The target was a carbohydrate kinase FGGY C-terminal domain-containing protein from the Terrabacteria group, possibly a single domain of it. Its site combined a largely hydrophobic helical face, an adjoining strand and the loop between them. Every structure and binding outcome described here was predicted by computation, and none was measured.

Target sequence: MPRQIQQYCQQTGQAIPRTEGEIFRCIAESLALRYRFVLEHIEDLVLKRFSGLHIVGGGSQNTLLCQYTANALGRAVWAGPVEATAIGNLLVQYISLGYLENLQQARYLVRQSFPIHTYQPYQVSQWDDAYTRFLQVIQA

Starting binder, 81 residues: DDDDDDDDDFELPAFDDADEAKEMIEAVKEFIKNNPNLSDKQKQELKMLMARGAMSLLIAAGEDAFELVLEFLDEFKELLS

Predicted structure:
């Protein structure tokens, strides 16, 4: 909804978008900050800090979102492969059959078999400021 | 015992396919229900699988999935506590 996007941009100190490109940038920023939020919740749950996020599938082609995600996290984002459906089906079969020990082998195989693009973070302190404002927005 | 590890698990793989992410989440739930005698190591592996499913769902479905993903994480915290 355009109003929600405008409110988010205003609350986070961004200019109110007027073009499709400006709207896509605001959406990408909102998503990147939400990825950070969920990742940090996951880290609290698993008691482990990840050095980065590996985006697989069609989302790996969204270069703006991949870059914004790296910036928001202050960590690397690895993007690829685009075609992840067979890998996901394999993981589900391993879980359903109780072969948890083989999941790391599947991850290793993916990394060895497909091209991966790396996004390094930049402007991290600006993105940390944006994250602080984002947290105020979602607290209601 | 511990595998040669991956204590430097540098990445959280996430799949941009909402159906696969949901299937993973449901499969992990069913596995937990059917296996009440999980070791601490097995619980940690399930948390990692759930992390992948939750992040994958968020990436695949976008902002519409944000609240649902948070609910999944809370549910898994209770299931594996």
């Amino acid at each position: 909804m355009p109003r929600q996007i405008q409110q988010y941009c205003q609350q986070t100190g961004q200019a109110i978008p007027r073009t499709e490109g400006e709207i896509f940038r605001c959406i990408a920023e909102s998503l990147a900050l939400r990825y950070r939020f969920v990742l940090e919740h996951i880290e609290d749950l698993v008691l482990k800090r990840f050095s980065g996020l590996h985006i697989v599938g069609g989302g790996s082609q969204n270069t703006l979102l991949c870059q914004y995600t790296a910036n928001a996290l202050g960590r690397a984002v690895w993007a690829g492969p685009v075609e992840a459906t067979a890998i996901g089906n394999l993981l589900v079969q391993y879980i359903s059959l109780g072969y948890l020990e083989n999941l790391q082998q599947a991850r290793y195989l993916v990394r060895q078999s497909f091209p991966i693009h790396t996004y390094q973070p930049y402007q991290v302190s600006q993105w940390d400021d944006a994250y602080t404002r984002f947290l105020q927005v979602i607290q209601a | 015992d511990d595998d040669d590890d991956d204590d430097d698990d540098f990445e959280l793989p996430a799949f941009d396919d909402a159906d696969e992410a949901k299937e993973m989440i449901e499969a992990v739930k069913e596995f937990i229900k059917n296996n009440p005698n999980l070791s601490d190591k097995q619980k940690q592996e399930l948390k990692m699988l759930m992390a992948r499913g939750a992040m994958s769902l968020l990436i695949a479905a976008g902002e519409d999935a944000f609240e649902l993903v948070l609910e999944f994480l809370d549910e898994f915290k209770e299931l594996l506590s």

The binder had an acidic leading loop, a short strand and three helices. Each round edited the best design so far, called the parent.

Round 1 made E23→N/F66→M. Binder E23 had grazed target V92, while F66, on helix 3, lay against target R34, F37 and V38. Applied to this binder, the pair was predicted to be very detrimental to binding. N23 found no steady partner. M66 kept the old contacts and reached target I138, but binder V69 left target V38 and binder E63 lost its salt bridge to target R34. Flexible methionine may have supported this patch less well than a ring, though E23→N could have contributed.

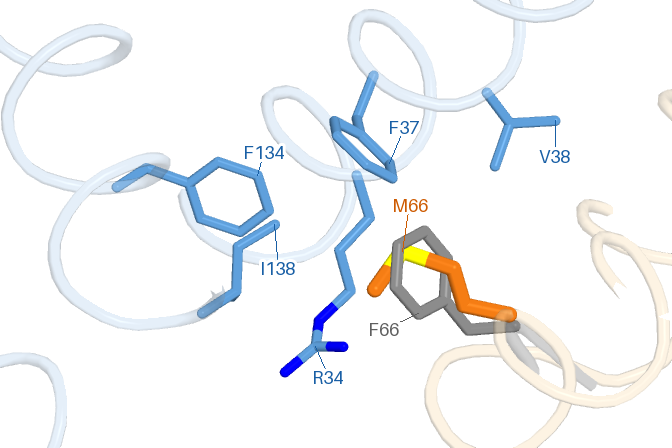
F66→M near target R34, F37, V38 and I138, with the old side chain gray, the new one orange and target residues blue. Dashes in these pictures mark polar contacts in a single prediction; the text goes by what most predictions agree on, which may be fewer bonds.

Round 2 made V28→S/G62→F. V28, on helix 1, had rested on target I95, and loop residue G62 had brushed target L31. For these edits, the model expected binding to fall sharply. It could not place the binder reliably, so there were no new contacts to interpret. Either a polar serine in the helix or a bulky ring in the loop could have been responsible.

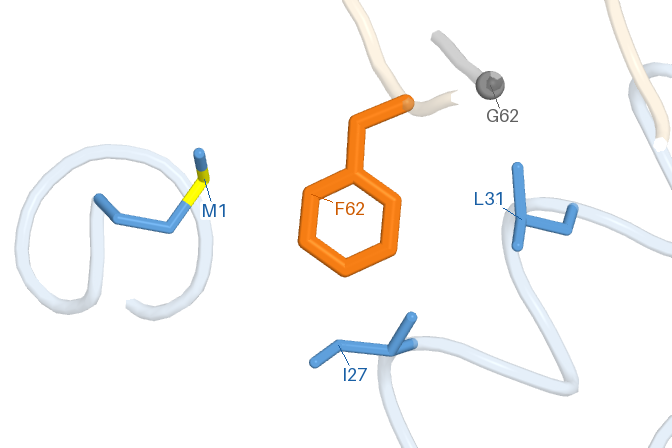
G62→F beside target M1, I27 and L31.

Round 3 made A14→K in the strand, where alanine had only skimmed target V56. With lysine in place, the binder was predicted to underperform the parent. K14 reached target G57 and T85 in a shifted pose, suggesting that a long side chain fitted poorly here.

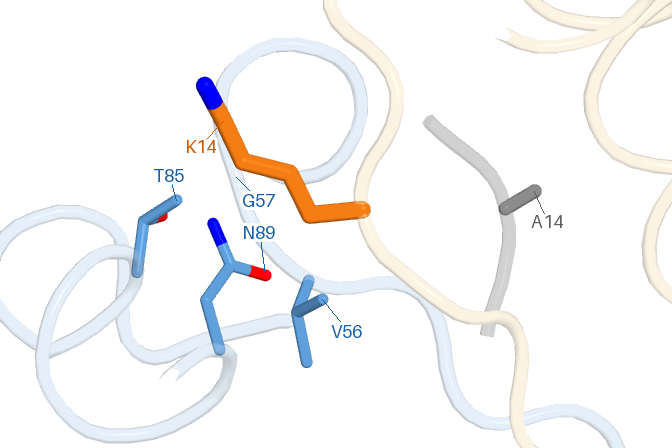
A14→K near target V56, G57, T85 and N89, with the old binder overlaid on the new pose.

Round 4 made E20→G/K47→R. E20, on helix 1, had leaned on target T85, and K47, on helix 2, had lightly touched target L45 and V46. The call for this pair was that predicted binding went up, and it became the parent. G20 had no stable contact, while R47 settled against target V46. Arginine's broader tip or the removal of glutamate may have helped.

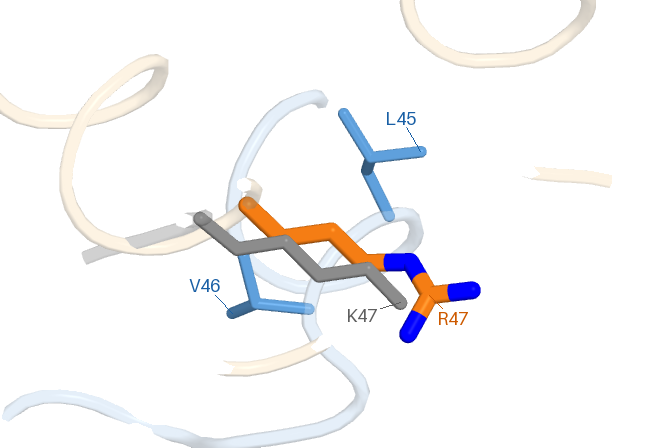
K47→R beside target L45 and V46.

Round 5 made A14→D. In the new parent, A14 formed backbone hydrogen bonds with target H54 and V56. On assessment, the binder was expected to underperform the parent. D14 lost those bonds and merely grazed target A84, T85 and G88, while binder L12 lost its backbone bond to target H54. Aspartate, a poor strand former, probably disrupted the pairing of the two strands.

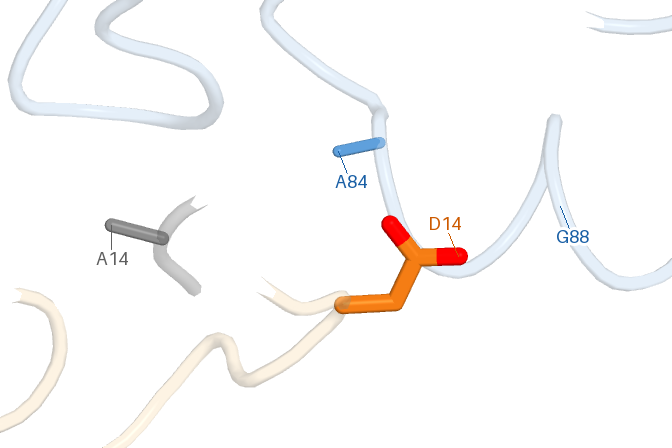
D14 from A14→D near target A84 and G88, with the old binder overlaid on the new pose.

Round 6 made E63→N on helix 3, where glutamate had formed a salt bridge with target R34. With this edit, the modelled complex seemed about as tightly bound, and the parent stayed. N63 hydrogen-bonded to target R34 and touched L31, so a neutral polar contact apparently sufficed.

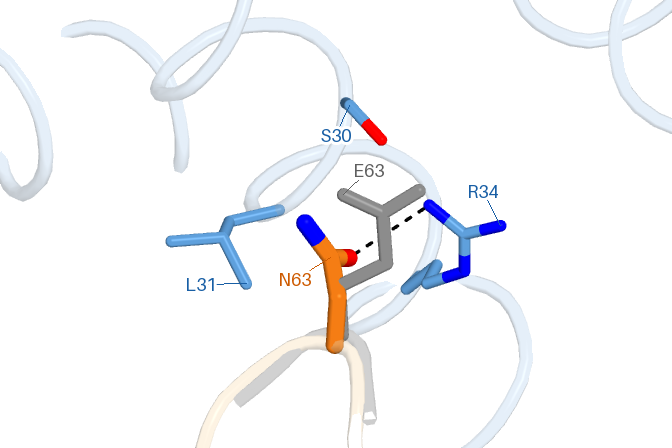
E63→N beside target S30, L31 and R34.

Round 7 made F66→V alone, replacing the ring that covered target R34, F37 and V38. The edit was predicted to be highly detrimental to binding. V66 reached only target R34, and binder V69 again lost target V38. Valine was probably too short to cover the patch. Together with round 1, this suggested that hydrophobicity was not enough without the ring's size and shape.

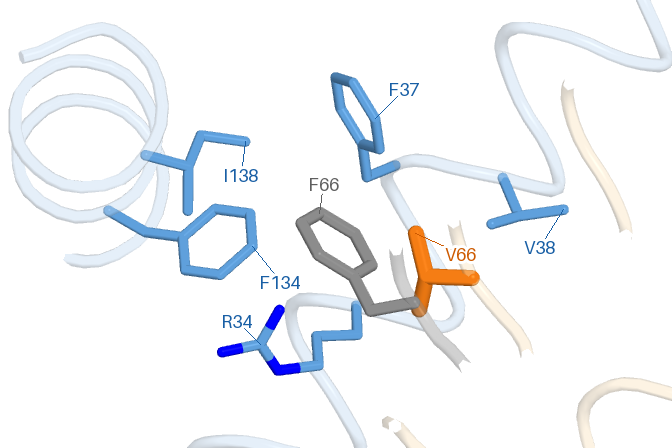
F66→V facing target R34, F37, V38, F134 and I138.

Round 8 made F10→E in the leading loop. F10 had lain against target K48, with a backbone bond to target S51. For this edit, the model expected binding to rise, and it was carried forward. E10 kept that bond, gained further hydrogen bonding to target S51 and formed salt bridges with target K48 and R107. An acid likely suited these basic neighbors better than a ring did.

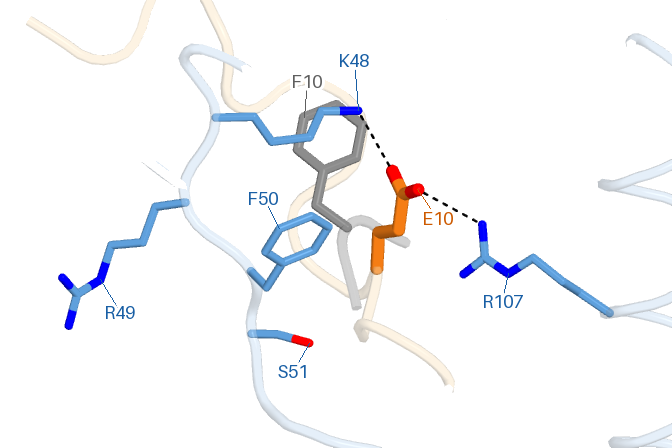
F10→E among target K48, R49, F50, S51 and R107.

Round 9 made E10→L/R47→K. E10 had bridged target K48 and R107, and R47 had contacted target L45 and V46. With both edits in place, the binder was predicted to underperform the parent. L10 retained only the backbone bond to target S51, and K47 touched only target V46. The loss of charge pairing fitted round 8, although reverting position 47 may also have mattered.

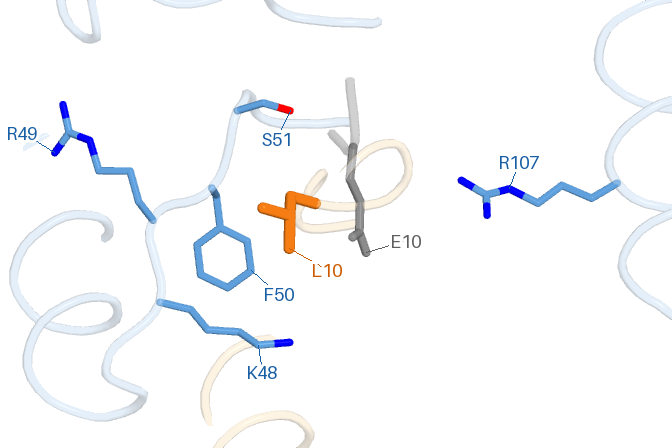
E10→L among target K48, R49, F50, S51 and R107.

Round 10 made P13→V/F76→A. P13, in the strand, had rested on target R107, while F76, on helix 3, had hardly reached target L45. Here the call was an increase in predicted binding, and this design became the parent. V13 only brushed target H54 and V56, while A76 sat against target L45. Valine favors strands more than proline does, and alanine may have let the helix fit more snugly, but neither edit was tested alone.

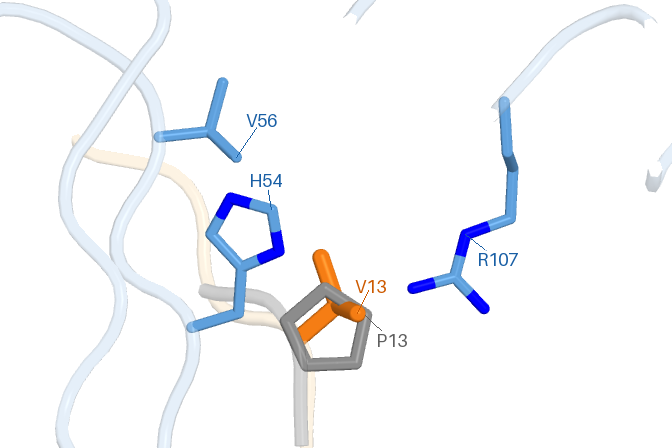
P13→V near target H54, V56 and R107.

Round 11 made L73→D/K77→H on helix 3. L73 had packed against target H41 and I42, and K77 against target L45. When assessed, the binder was expected to fall far short of the parent. D73 lost target I42, H77 scarcely reached target L45, and binder L70 lost target H41. A charge on this hydrophobic face was a plausible cause, as was the shorter reach of histidine.

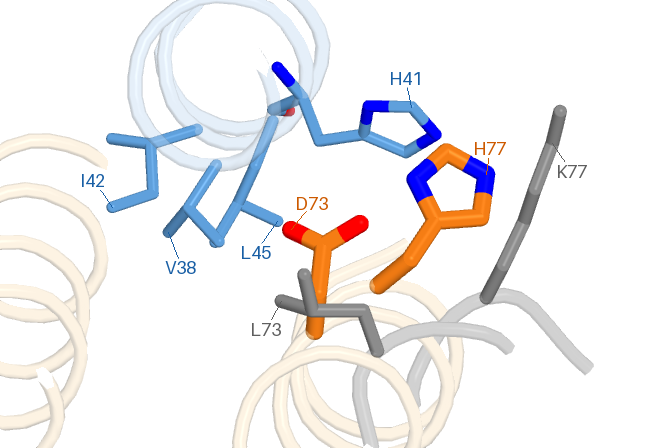
L73→D/K77→H against target V38, H41, I42 and L45.

Round 12 made Q44→N/L58→I on helix 2. Q44 had hydrogen-bonded to the backbone of target V46, and L58 had lain on target Y35 and V38. With these edits, the predicted complex seemed about as tightly bound, and neither was kept. N44 lost the bond, while I58 preserved leucine's contacts. The bond appeared dispensable, unless other changes offset its loss.

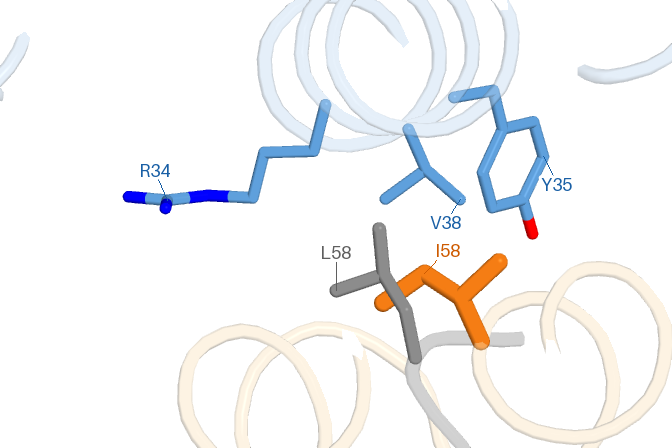
L58→I beside target R34, Y35 and V38.

Round 13 made L70→N on helix 3, where leucine had contacted target F37 and H41. This edit was predicted to be roughly neutral for binding and was not adopted. N70 kept both contacts and hydrogen-bonded to target H41, which may have compensated for the reduced hydrophobic surface.

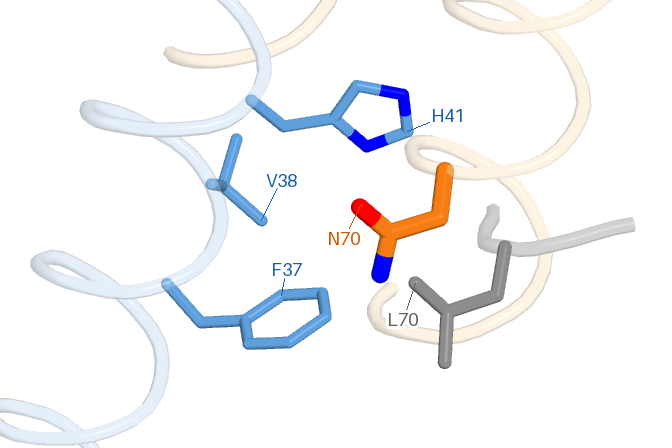
L70→N beside target F37, V38 and H41.

Round 14 made D9→N in the leading loop, where D9 had a backbone-mediated hydrogen bond with target S51. The model expected binding to hold, and the parent stayed. N9 preserved the bond, which evidently needed no charge. Binder E10 lost its salt bridge to target K48, so that pairing alone probably did not explain round 8.

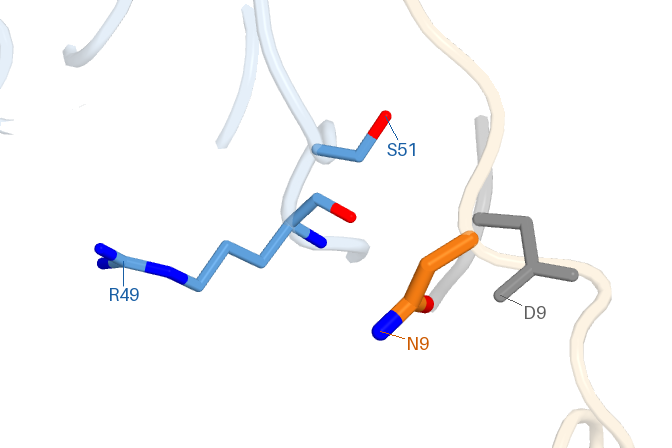
D9→N near target R49 and S51.

Round 15 made A14→L/E63→L. A14 had backbone bonds with target H54 and V56, while E63 by now only skirted target S30, L31 and R34. With these leucines in place, the binder was predicted to underperform the parent. L14 kept the bonds and touched target L53, and L63 met target L31 and R34, while binder M55 traded target L39 for Y35. These contacts did not explain the decline. Crowding at position 14 would fit the earlier rounds, but E63→L could not be excluded.

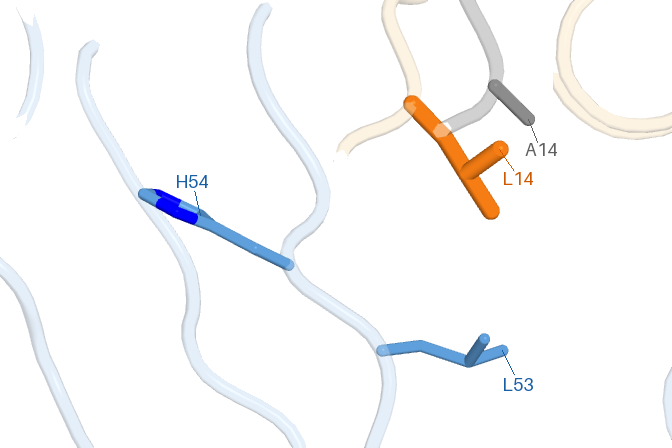
A14→L beside target L53 and H54.

Round 16 made F15→H/E63→A. Strand residue F15 had just touched target V56, and E63 remained loosely near target S30, L31 and R34. The call was that predicted binding stayed about flat, so the parent was retained. H15 lay against target V56 and I87, while A63 grazed target L31 and R34. Both positions seemed peripheral.

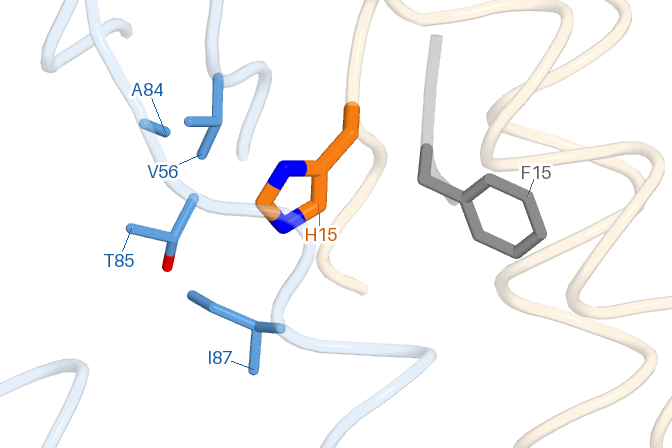
F15→H near target V56, A84, T85 and I87.

The best design was the round 10 binder, carrying F10→E/P13→V/E20→G/K47→R/F76→A. It had a confidently modelled interface and was predicted to bind far better than the start.

Final sequence: DDDDDDDDDEELVAFDDADGAKEMIEAVKEFIKNNPNLSDKQKQELRMLMARGAMSLLIAAGEDAFELVLEFLDEAKELLS

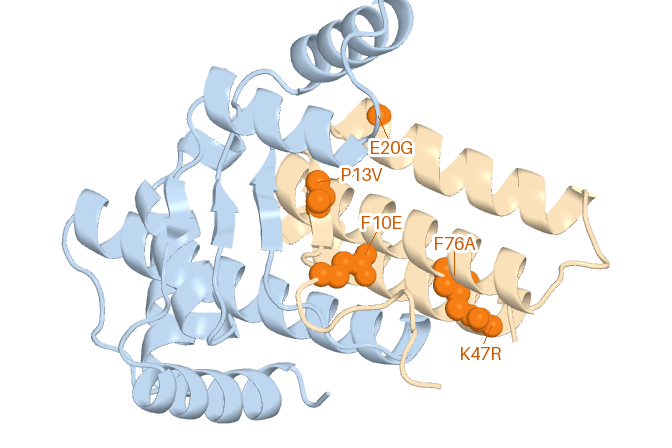
The whole final complex, with the target pale blue, the binder pale orange and side chains changed from the start as orange spheres.

The predictions favored a binder that paired with the target's strand and covered its helical face. Binder L12, A14 and D16 made backbone bonds along target G52, H54 and V56, with L12 also packing against target I42, F50 and L53. Position 14 did best as a small alanine, and position 10 as a glutamate near target K48 and S51. On the helical face, the predictions favored aromatic F66 over target R34, F37 and V38, and hydrophobic L73 with long K77 along target H41, I42 and L45. Binder M48, A51, M55, L58, I59 and V69 supplied further nonpolar packing, though among them only position 58 was varied.

V13, G20, R47 and A76 were favored only as members of paired edits, while binder positions 9, 15, 44, 58, 63 and 70 tolerated some substitution. The predictions argued against larger or charged residues at 14 and against losing the ring at 66. With less certainty about which edit was responsible, they also disfavored leucine at 10 and the pairs L73→D/K77→H and V28→S/G62→F.